The target is a glycosyltransferase, and the sequence shown may be a single domain of it.

Target sequence: MILRKFWVKLIKTFKFLPQKFYVKHYYEYYTGKKLDYNNPIEFNQKLSWYKVFYRNPLLPKLVDKYAVREFVEEKIGKQYLNDCIGVYNSPKEIDWDKLPEKFVIKGVHGCNFNLVVTDKSKVNKTKANLKMYKWLNKNQYYRGGLEWAYKNVKPRLIIEQFMQDEITNDLIDYKFYCFDGEPKFLIAQSDTLGKYFYSLNWEEMPFGWKKKDPNKINKPTNFNELIDLSKKLSEGFPFVRVDFYSVNGSSVFGEMTFYPTDARKEFYPEKYNKIVGDYFKLPLI

Starting binder, a 66-residue minibinder: QKFTKSEIRTFYHIVKVLVEEYGKQHNQDFAVSMIDLIFSLMDKEELDELFDLMDSDGFDIDDDDE

Modelled complex:
Amino acid sequence: MILRKFWVKLIKTFKFLPQKFYVKHYYEYYTGKKLDYNNPIEFNQKLSWYKVFYRNPLLPKLVDKYAVREFVEEKIGKQYLNDCIGVYNSPKEIDWDKLPEKFVIKGVHGCNFNLVVTDKSKVNKTKANLKMYKWLNKNQYYRGGLEWAYKNVKPRLIIEQFMQDEITNDLIDYKFYCFDGEPKFLIAQSDTLGKYFYSLNWEEMPFGWKKKDPNKINKPTNFNELIDLSKKLSEGFPFVRVDFYSVNGSSVFGEMTFYPTDARKEFYPEKYNKIVGDYFKLPLI
Amino acid sequence: QKFTKSEIRTFYHIVKVLVEEYGKQHNQDFAVSMIDLIFSLMDKEELDELFDLMDSDGFDIDDDDE
Repeated sequence: MILRKFWVKLIKTFKFLPQKFYVKHYYEYYTGKKLDYNNPIEFNQKLSWYKVFYRNPLLPKLVDKYAVREFVEEKIGKQYLNDCIGVYNSPKEIDWDKLPEKFVIKGVHGCNFNLVVTDKSKVNKTKANLKMYKWLNKNQYYRGGLEWAYKNVKPRLIIEQFMQDEITNDLIDYKFYCFDGEPKFLIAQSDTLGKYFYSLNWEEMPFGWKKKDPNKINKPTNFNELIDLSKKLSEGFPFVRVDFYSVNGSSVFGEMTFYPTDARKEFYPEKYNKIVGDYFKLPLI
Repeated sequence: QKFTKSEIRTFYHIVKVLVEEYGKQHNQDFAVSMIDLIFSLMDKEELDELFDLMDSDGFDIDDDDE
């Protein structure tokens, strides 16, 4: 544990080195496997290649949690977007009195920049303010494994309406792994139910994360719509994960992710890392 | 004009007091305004140092309900 934190800090110190060098050693450290950029085989090896060589200029817009909304509206329509209460350059721009009882504050520019509020009257505004300033001072590219899409995303805050399915009292995330417009499988997950891998026929996949969760997640009534929307949003990208929610049977766009797990988390059984990697056709440079 | 390390440590202690003593319901607007002011005076490197002090001190700004 202490040696791991030291190695992570040491590796981050080397971020002044070429991205190609840093990403190779970051991948090899976390997985214990070799990365050959000339012949990546497994899914995470291809994702590591993707960080370095896939420079589609659209990516910074697509990973920005606010800017992505224009792309989503153009491709599938604004009815699939959650309500945006506001976008802010600083916490001092937020008028708390105008906020509803429930909402979510997010940093647009990275992962895990989230504050869920289910009762505004109980929020410690001072701690919330500090949290938001801390997020705004971070750059996801340098904070993580040099995920290029985030390098130039301007730090901002977005506040969105709180979402919860009224029957389950949960918000289940449906994460479609898509390869050039073709979803191959999804991960359905929530904080309360765990993470489950499903086919497009809602059958349990023969692979997943190493730790299996004991419950299951039921197929959403709008599943066929989610498949169709994921095809439309993923068309033209060698790989993208497209996330949706189902709220009372309605489809809601979540996010687009190009480097799931920062290319570190492997599938089990082991053979599926190559099998999933085979879906991922890297473009010629 | 850059702040010294001693001055940044002082700002951190002020922020800590604002959170612990004035972050209650009745004083939140004051605490938030003072934090906004303090952070408006600092550049990115100074803010990084303040947040590093916060992390090393184990000062909890997360309700940590992940």

All structures were computed, and each verdict on binding was a prediction drawn from the modelled complex and how its interface was rated; nothing was measured.

## Trial 1: A31H

Basically, A31H was predicted to push binding downward, so the starting design remained the running best. Position 31 lies in the binder's helix 2, where the small methyl side chain of Ala31 rested against Thr126 of the target. For His31 the modelling settled on no reliable placement, so its contacts cannot be read. The likeliest reason is size: a bulky, polar imidazole probably does not fit where a methyl group sat close to the target.

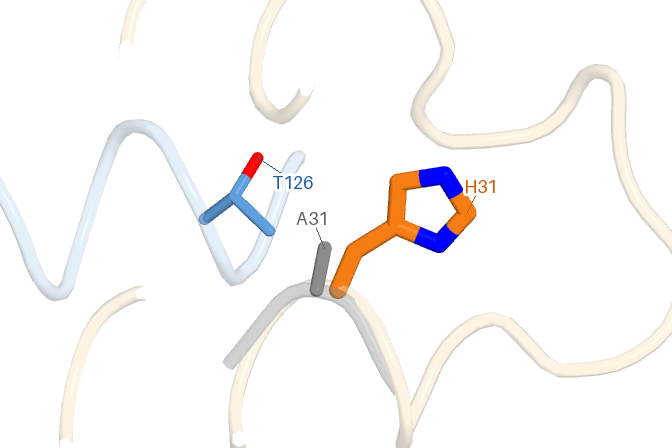
Close-up of A31H, with the old side chain in gray, the new one in orange and the target's Thr126 in blue. Throughout, dashed lines are the polar contacts of just the one model drawn; some don't hold up in repeat predictions, and the text doesn't count them.

## Trial 2: D62E

Carrying D62E, the binder was predicted to form an interaction with the target that matched that of the running best. The change was not carried forward. Residue 62 sits in the loop near the binder's C-terminal end. Asp62 formed a salt bridge with the target's Lys131, and Glu62 formed the same one. Both side chains are negatively charged and differ by only one methylene group, which probably explains why the extra length made so little difference.

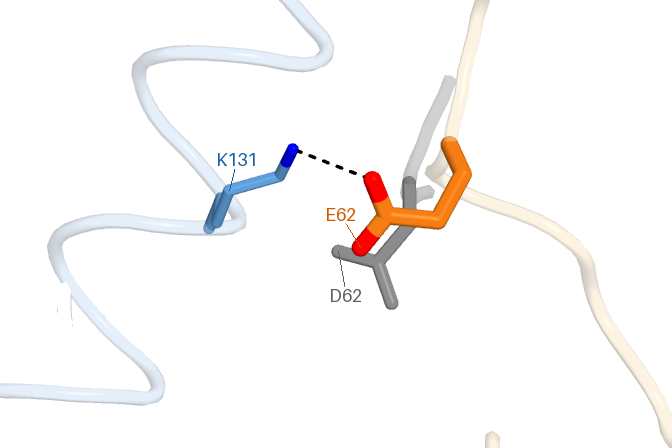
Close-up of D62E, with the target's Lys131 drawn.

## Trial 3: D60E

Binding to the target after D60E: unchanged, tentatively, according to the prediction. The running best stayed as it was. Asp60, in the same C-terminal loop, came only marginally near the target's Lys127, and Glu60 did no more. The negative charge was kept, but neither side chain made a firm contact. The longer acid therefore probably had little to gain or lose here.

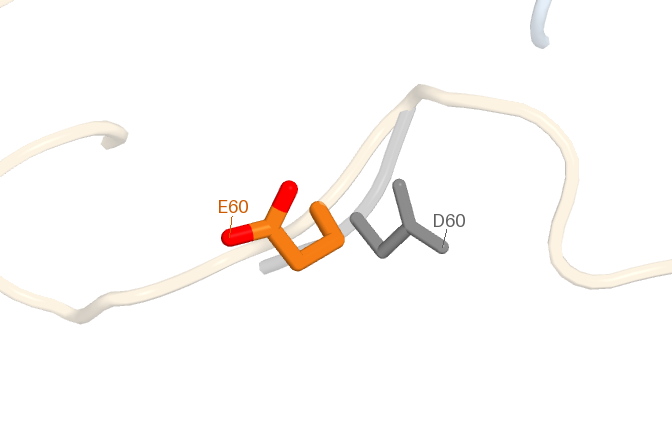
Close-up of D60E, where no target residue is close enough to be drawn.

## Trial 4: D64L

The D64L variant was predicted to bind the target more avidly than the running best, and it became the new running best. Asp64, further along the C-terminal loop, had no steady contact with the target. Leu64 lay against Leu115 and Lys127, and the backbones of Leu64 and the target's Asn124 shared a hydrogen bond. Next door, the backbone of Asp63 gained a hydrogen bond to Lys127. A plausible reason is that leucine offered a greasy surface to Leu115 and to the carbon chain of Lys127, which a charged aspartate could not do as well.

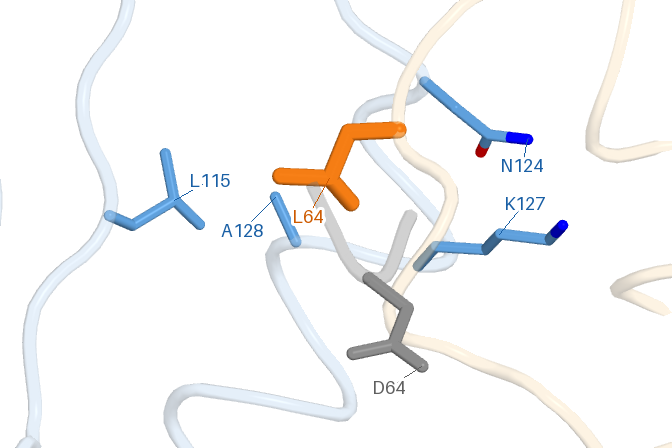
Close-up of D64L, with the old binder laid onto the new pose and the target's Leu115, Asn124, Lys127 and Ala128 drawn.

## Trial 5: D62F

Owing to D62F, the complex was predicted to weaken greatly, and the running best was kept. This change returned to loop position 62, where Asp62 held its salt bridge with the target's Lys131. No dependable pose emerged for Phe62, so its new surroundings are unknown. Phenylalanine carries no charge and cannot form that salt bridge. Since glutamate had been tolerated here, loss of the negative charge is a reasonable explanation, although the added bulk may also have contributed.

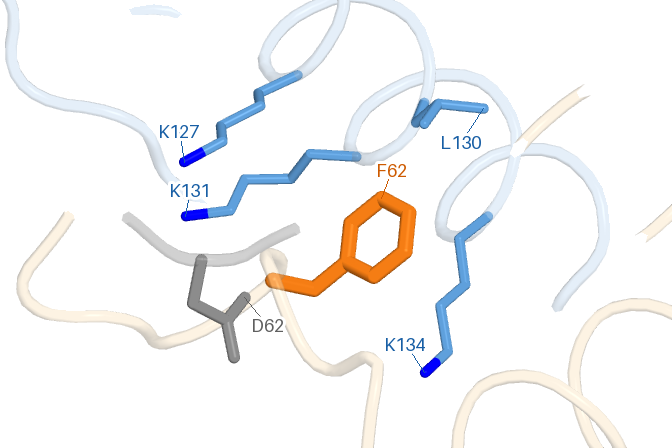
Close-up of D62F, with the target's Lys127, Leu130, Lys131 and Lys134 drawn.

## Trial 6: D65P

Note: D65P was expected to leave the complex with the target essentially unchanged, and it was not carried forward. Asp65, next to last in the chain, only grazed the target's Lys122. Pro65 instead made a hydrogen bond from its backbone to Asn124. Other contacts shifted as well: Phe51 reached Asn137, Met54 reached Leu130, and the backbone of Leu64 bonded to Lys127. Against that, Val19 lost Lys127, Ile35 lost Leu130, and Lys44 lost its backbone hydrogen bond to Asn137. These gains and losses may roughly have cancelled.

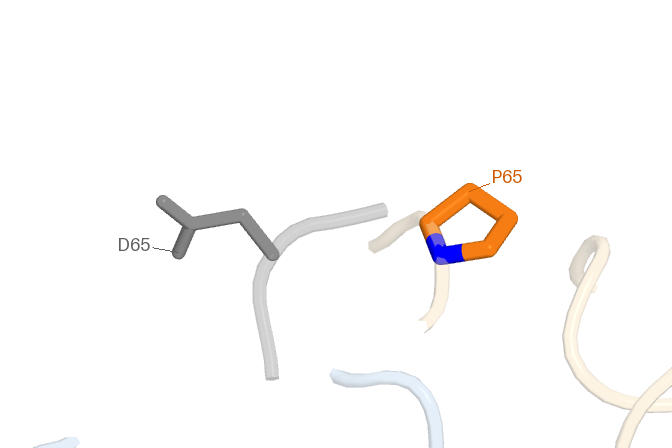
Close-up of D65P, with the old binder laid onto the new pose and no target residue close enough to be drawn.

## Trial 7: Q28E

Basically, Q28E was predicted to push binding downward, leaving the running best in place. Gln28 is in helix 2, where its side chain formed a hydrogen bond to the backbone of the target's Lys125 and lay against that residue. Glu28 kept both contacts, and Phe51 even gained one with Asn137. The listed contacts therefore do not explain the decline. An acid beside a lysine might have been expected to help, so this result warns against judging by charge alone.

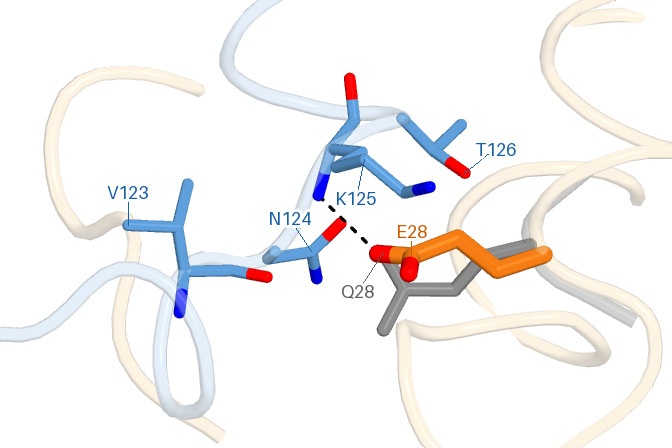
Close-up of Q28E, with the target's Val123, Asn124, Lys125 and Thr126 drawn.

## Trial 8: E66N

Carrying E66N, the binder was predicted to form an interaction with the target that was stronger than that of the running best, and the change was carried forward. Residue 66 is the last in the chain. Glu66 shared a backbone-to-backbone hydrogen bond with the target's Lys122, formed another hydrogen bond to Asn124 and lay against Asn124. Asn66 kept the bond with Lys122 and the packing, but its side chain now bonded to the backbone of Val123. The shorter, neutral amide may simply suit this polar stretch better than a charged acid.

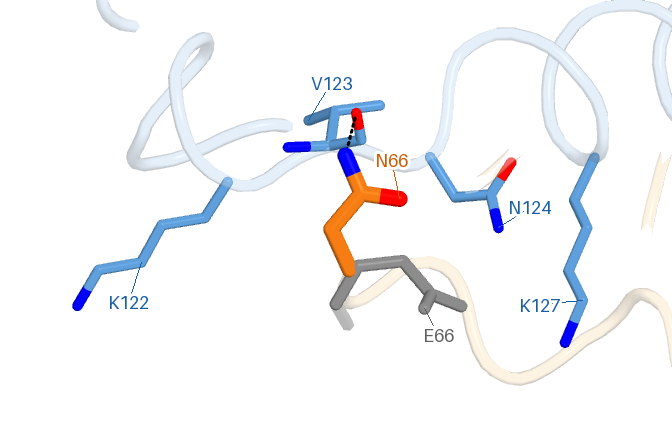
Close-up of E66N, with the target's Lys122, Val123, Asn124 and Lys127 drawn.

## Trial 9: F51W

Binding to the target after F51W: greatly reduced, tentatively, in the prediction. The running best did not change. Phe51, in helix 3, lay against the target's Tyr133 and Lys134. With Trp51, the modelling gave no trustworthy pose, so no replacement contacts can be described. Tryptophan is also aromatic but considerably larger, and the extra bulk is the likeliest source of trouble.

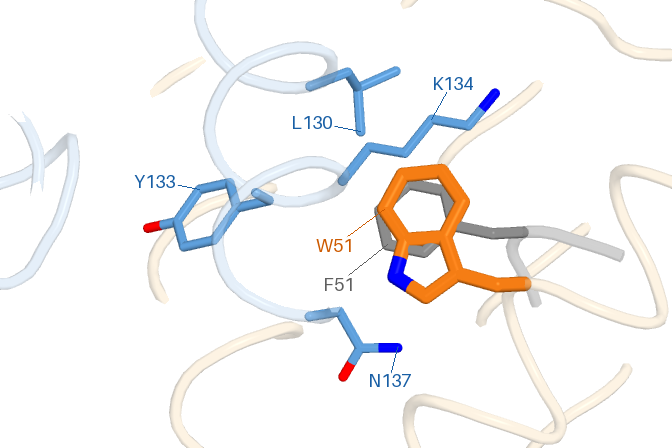
Close-up of F51W, with the target's Leu130, Tyr133, Lys134 and Asn137 drawn.

## Trial 10: D60Y

The D60Y variant was predicted to bind the target far less avidly than the running best, and it was set aside. In the running best, loop residue Asp60 made a hydrogen bond from its backbone to the target's Lys127. Tyr60 yielded no reliable pose, so whether that bond survived is unknown. Glutamate had been tolerated at this position, whereas tyrosine is both bulky and uncharged. Either difference could be responsible.

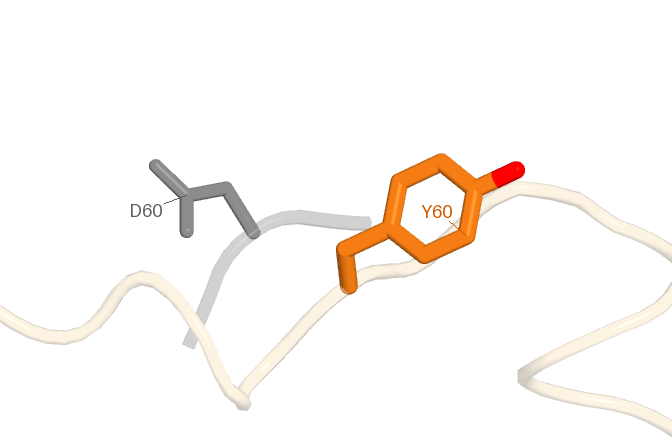
Close-up of D60Y, where no target residue is close enough to be drawn.

## Trial 11: F51Q

Owing to F51Q, the complex was predicted to weaken greatly, and the running best stood. This was a second change at helix 3 position 51, where Phe51 rested on the target's Tyr133 and Lys134. Gln51 again gave no dependable pose. Glutamine is polar and lacks a ring, so it probably could not replace the greasy aromatic surface that phenylalanine offered Tyr133.

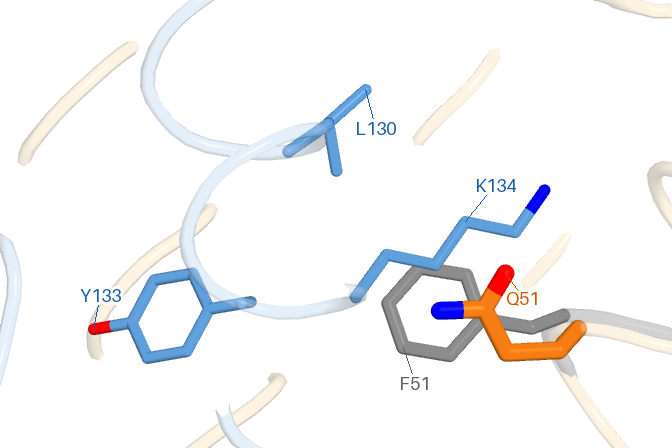
Close-up of F51Q, with the variant laid onto the earlier design's pose and the target's Leu130, Tyr133 and Lys134 drawn.

## Trial 12: D36E

Note: D36E was expected to weaken the complex with the target, and it was not carried forward. Asp36, in helix 2, lay against the target's Lys92 and Tyr133 and made hydrogen bonds to Asn129 and Tyr133. Glu36 kept the packing and the bond to Tyr133 but lost the one to Asn129. Elsewhere, Asp29 lost a salt bridge with Lys125 and Ile35 lost its contact with Tyr133, while Val32 gained one with Thr126. The charge was unchanged, so the longer side chain was probably the problem.

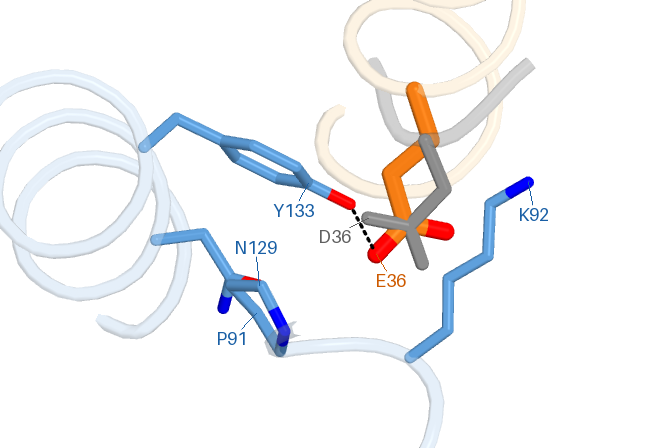
Close-up of D36E, with the target's Pro91, Lys92, Asn129 and Tyr133 drawn.

## Trial 13: L47V

Basically, L47V was predicted to push binding upward, and it became part of the running best. Leu47, in helix 3, packed against the target's Asn137, and the smaller Val47 did the same. The other differences lay elsewhere: Val32 and Ile35 gained contact with Thr126, and Ile61 with Lys127, while Val19 and Ala31 lost Thr126 and Val32 lost Asn129. The contact at position 47 itself does not account for the gain, and the mixed shifts elsewhere leave its cause open.

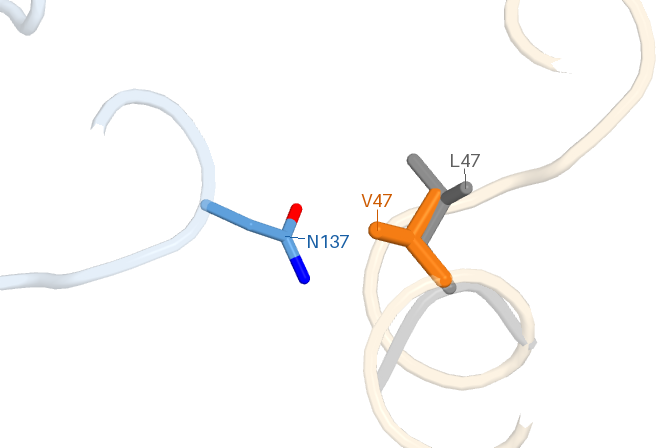
Close-up of L47V, with the target's Asn137 drawn.

## Trial 14: D63S

Carrying D63S, the binder was predicted to form an interaction with the target that matched that of the running best, which stayed as it was. Loop residue Asp63 touched the target through its backbone, with a hydrogen bond to Lys127, and Ser63 kept that bond. Ile61 lost its contact with Lys127, with no clear effect on the outcome. Because the backbone made the contact, the identity of the side chain probably mattered little.

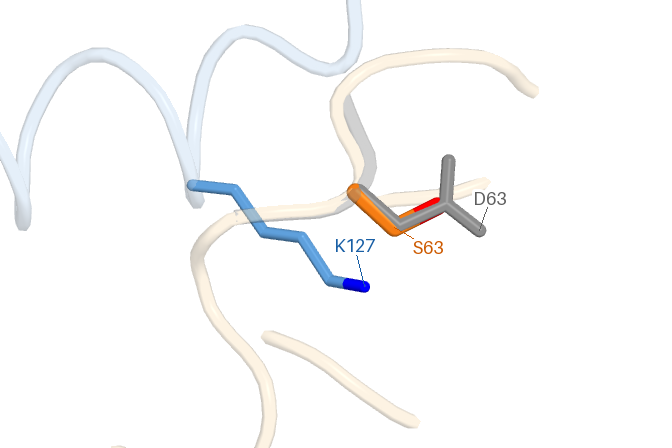
Close-up of D63S, with the target's Lys127 drawn.

## Trial 15: Q28M

Binding to the target after Q28M: greatly reduced, tentatively, in the prediction. The change was dropped. At this helix 2 position, Met28 still lay against the target's Lys125 but lost the side-chain hydrogen bond to that residue's backbone. Ile35 also lost Leu130, and the side chains of Lys44 and Asn66 lost their bonds to the backbones of Asn137 and Val123. Methionine is nonpolar and cannot replace glutamine's hydrogen bond, which probably explains part of the decline.

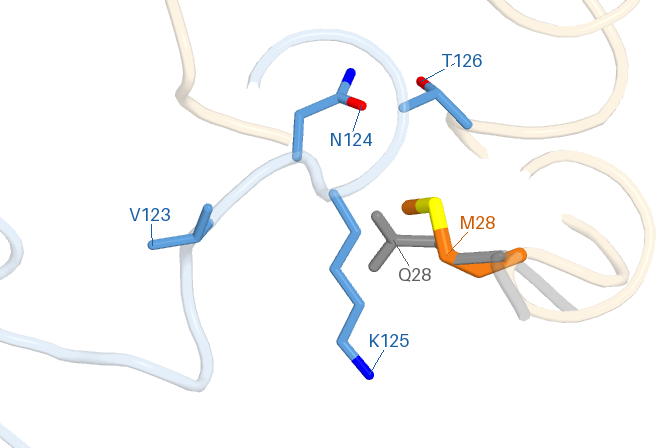
Close-up of Q28M, with the target's Val123, Asn124, Lys125 and Thr126 drawn.

## Trial 16: I61L

The I61L variant was predicted to bind the target less avidly than the running best, so it was not adopted. Ile61, in the C-terminal loop, packed against the target's Lys127, Leu130 and Lys131. Leu61 kept the first two but lost Lys131. Val19 gained Thr126, while Val32 lost it. Both side chains are greasy and of equal size, so the difference probably lies in their branching.

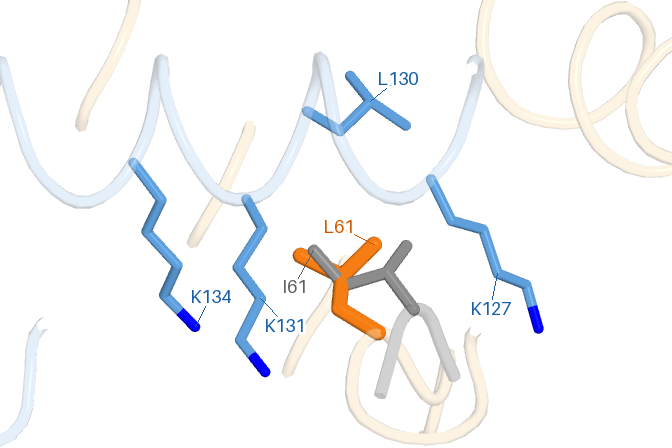
Close-up of I61L, with the target's Lys127, Leu130, Lys131 and Lys134 drawn.

## The final design

The overall best was the design carrying D64L, E66N and L47V, predicted to bind far better than the start.

Final binder: QKFTKSEIRTFYHIVKVLVEEYGKQHNQDFAVSMIDLIFSLMDKEEVDELFDLMDSDGFDIDDLDN

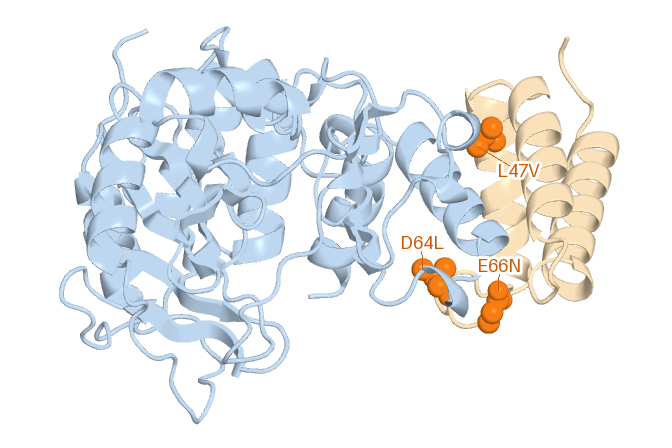
The whole final complex, with the target in pale blue, the binder in pale orange and the side chains that differ from the start as orange spheres.

## What this target favors in a binder

The predictions favor a greasy core flanked by well-placed polar and acidic groups. On helix 2, Ile35 and Phe39 meet the target's Leu130 and Tyr133, and Phe51 on helix 3 joins them. Position 51 appears to need phenylalanine's ring and size, since neither tryptophan nor glutamine served. At 61, isoleucine was preferred to leucine.

The target's many lysines seem to favor acids, but placement matters. At 62, aspartate and glutamate were equivalent, while phenylalanine was strongly disfavored. Position 60 likewise accepted either acid but not tyrosine. At 36, the shorter aspartate was preferred. Position 28 favored neutral, polar glutamine over both glutamate and methionine, and 31 favored small alanine over histidine.

Along the C-terminal loop, leucine at 64 and asparagine at 66 were each predicted to help, whereas 63 and 65 tolerated change. Valine at 47 also helped, for reasons the contacts leave unclear. The things to avoid are bulky replacements at 31, 51 and 60, loss of the charge at 62, and the assumption that another acid beside a lysine must help.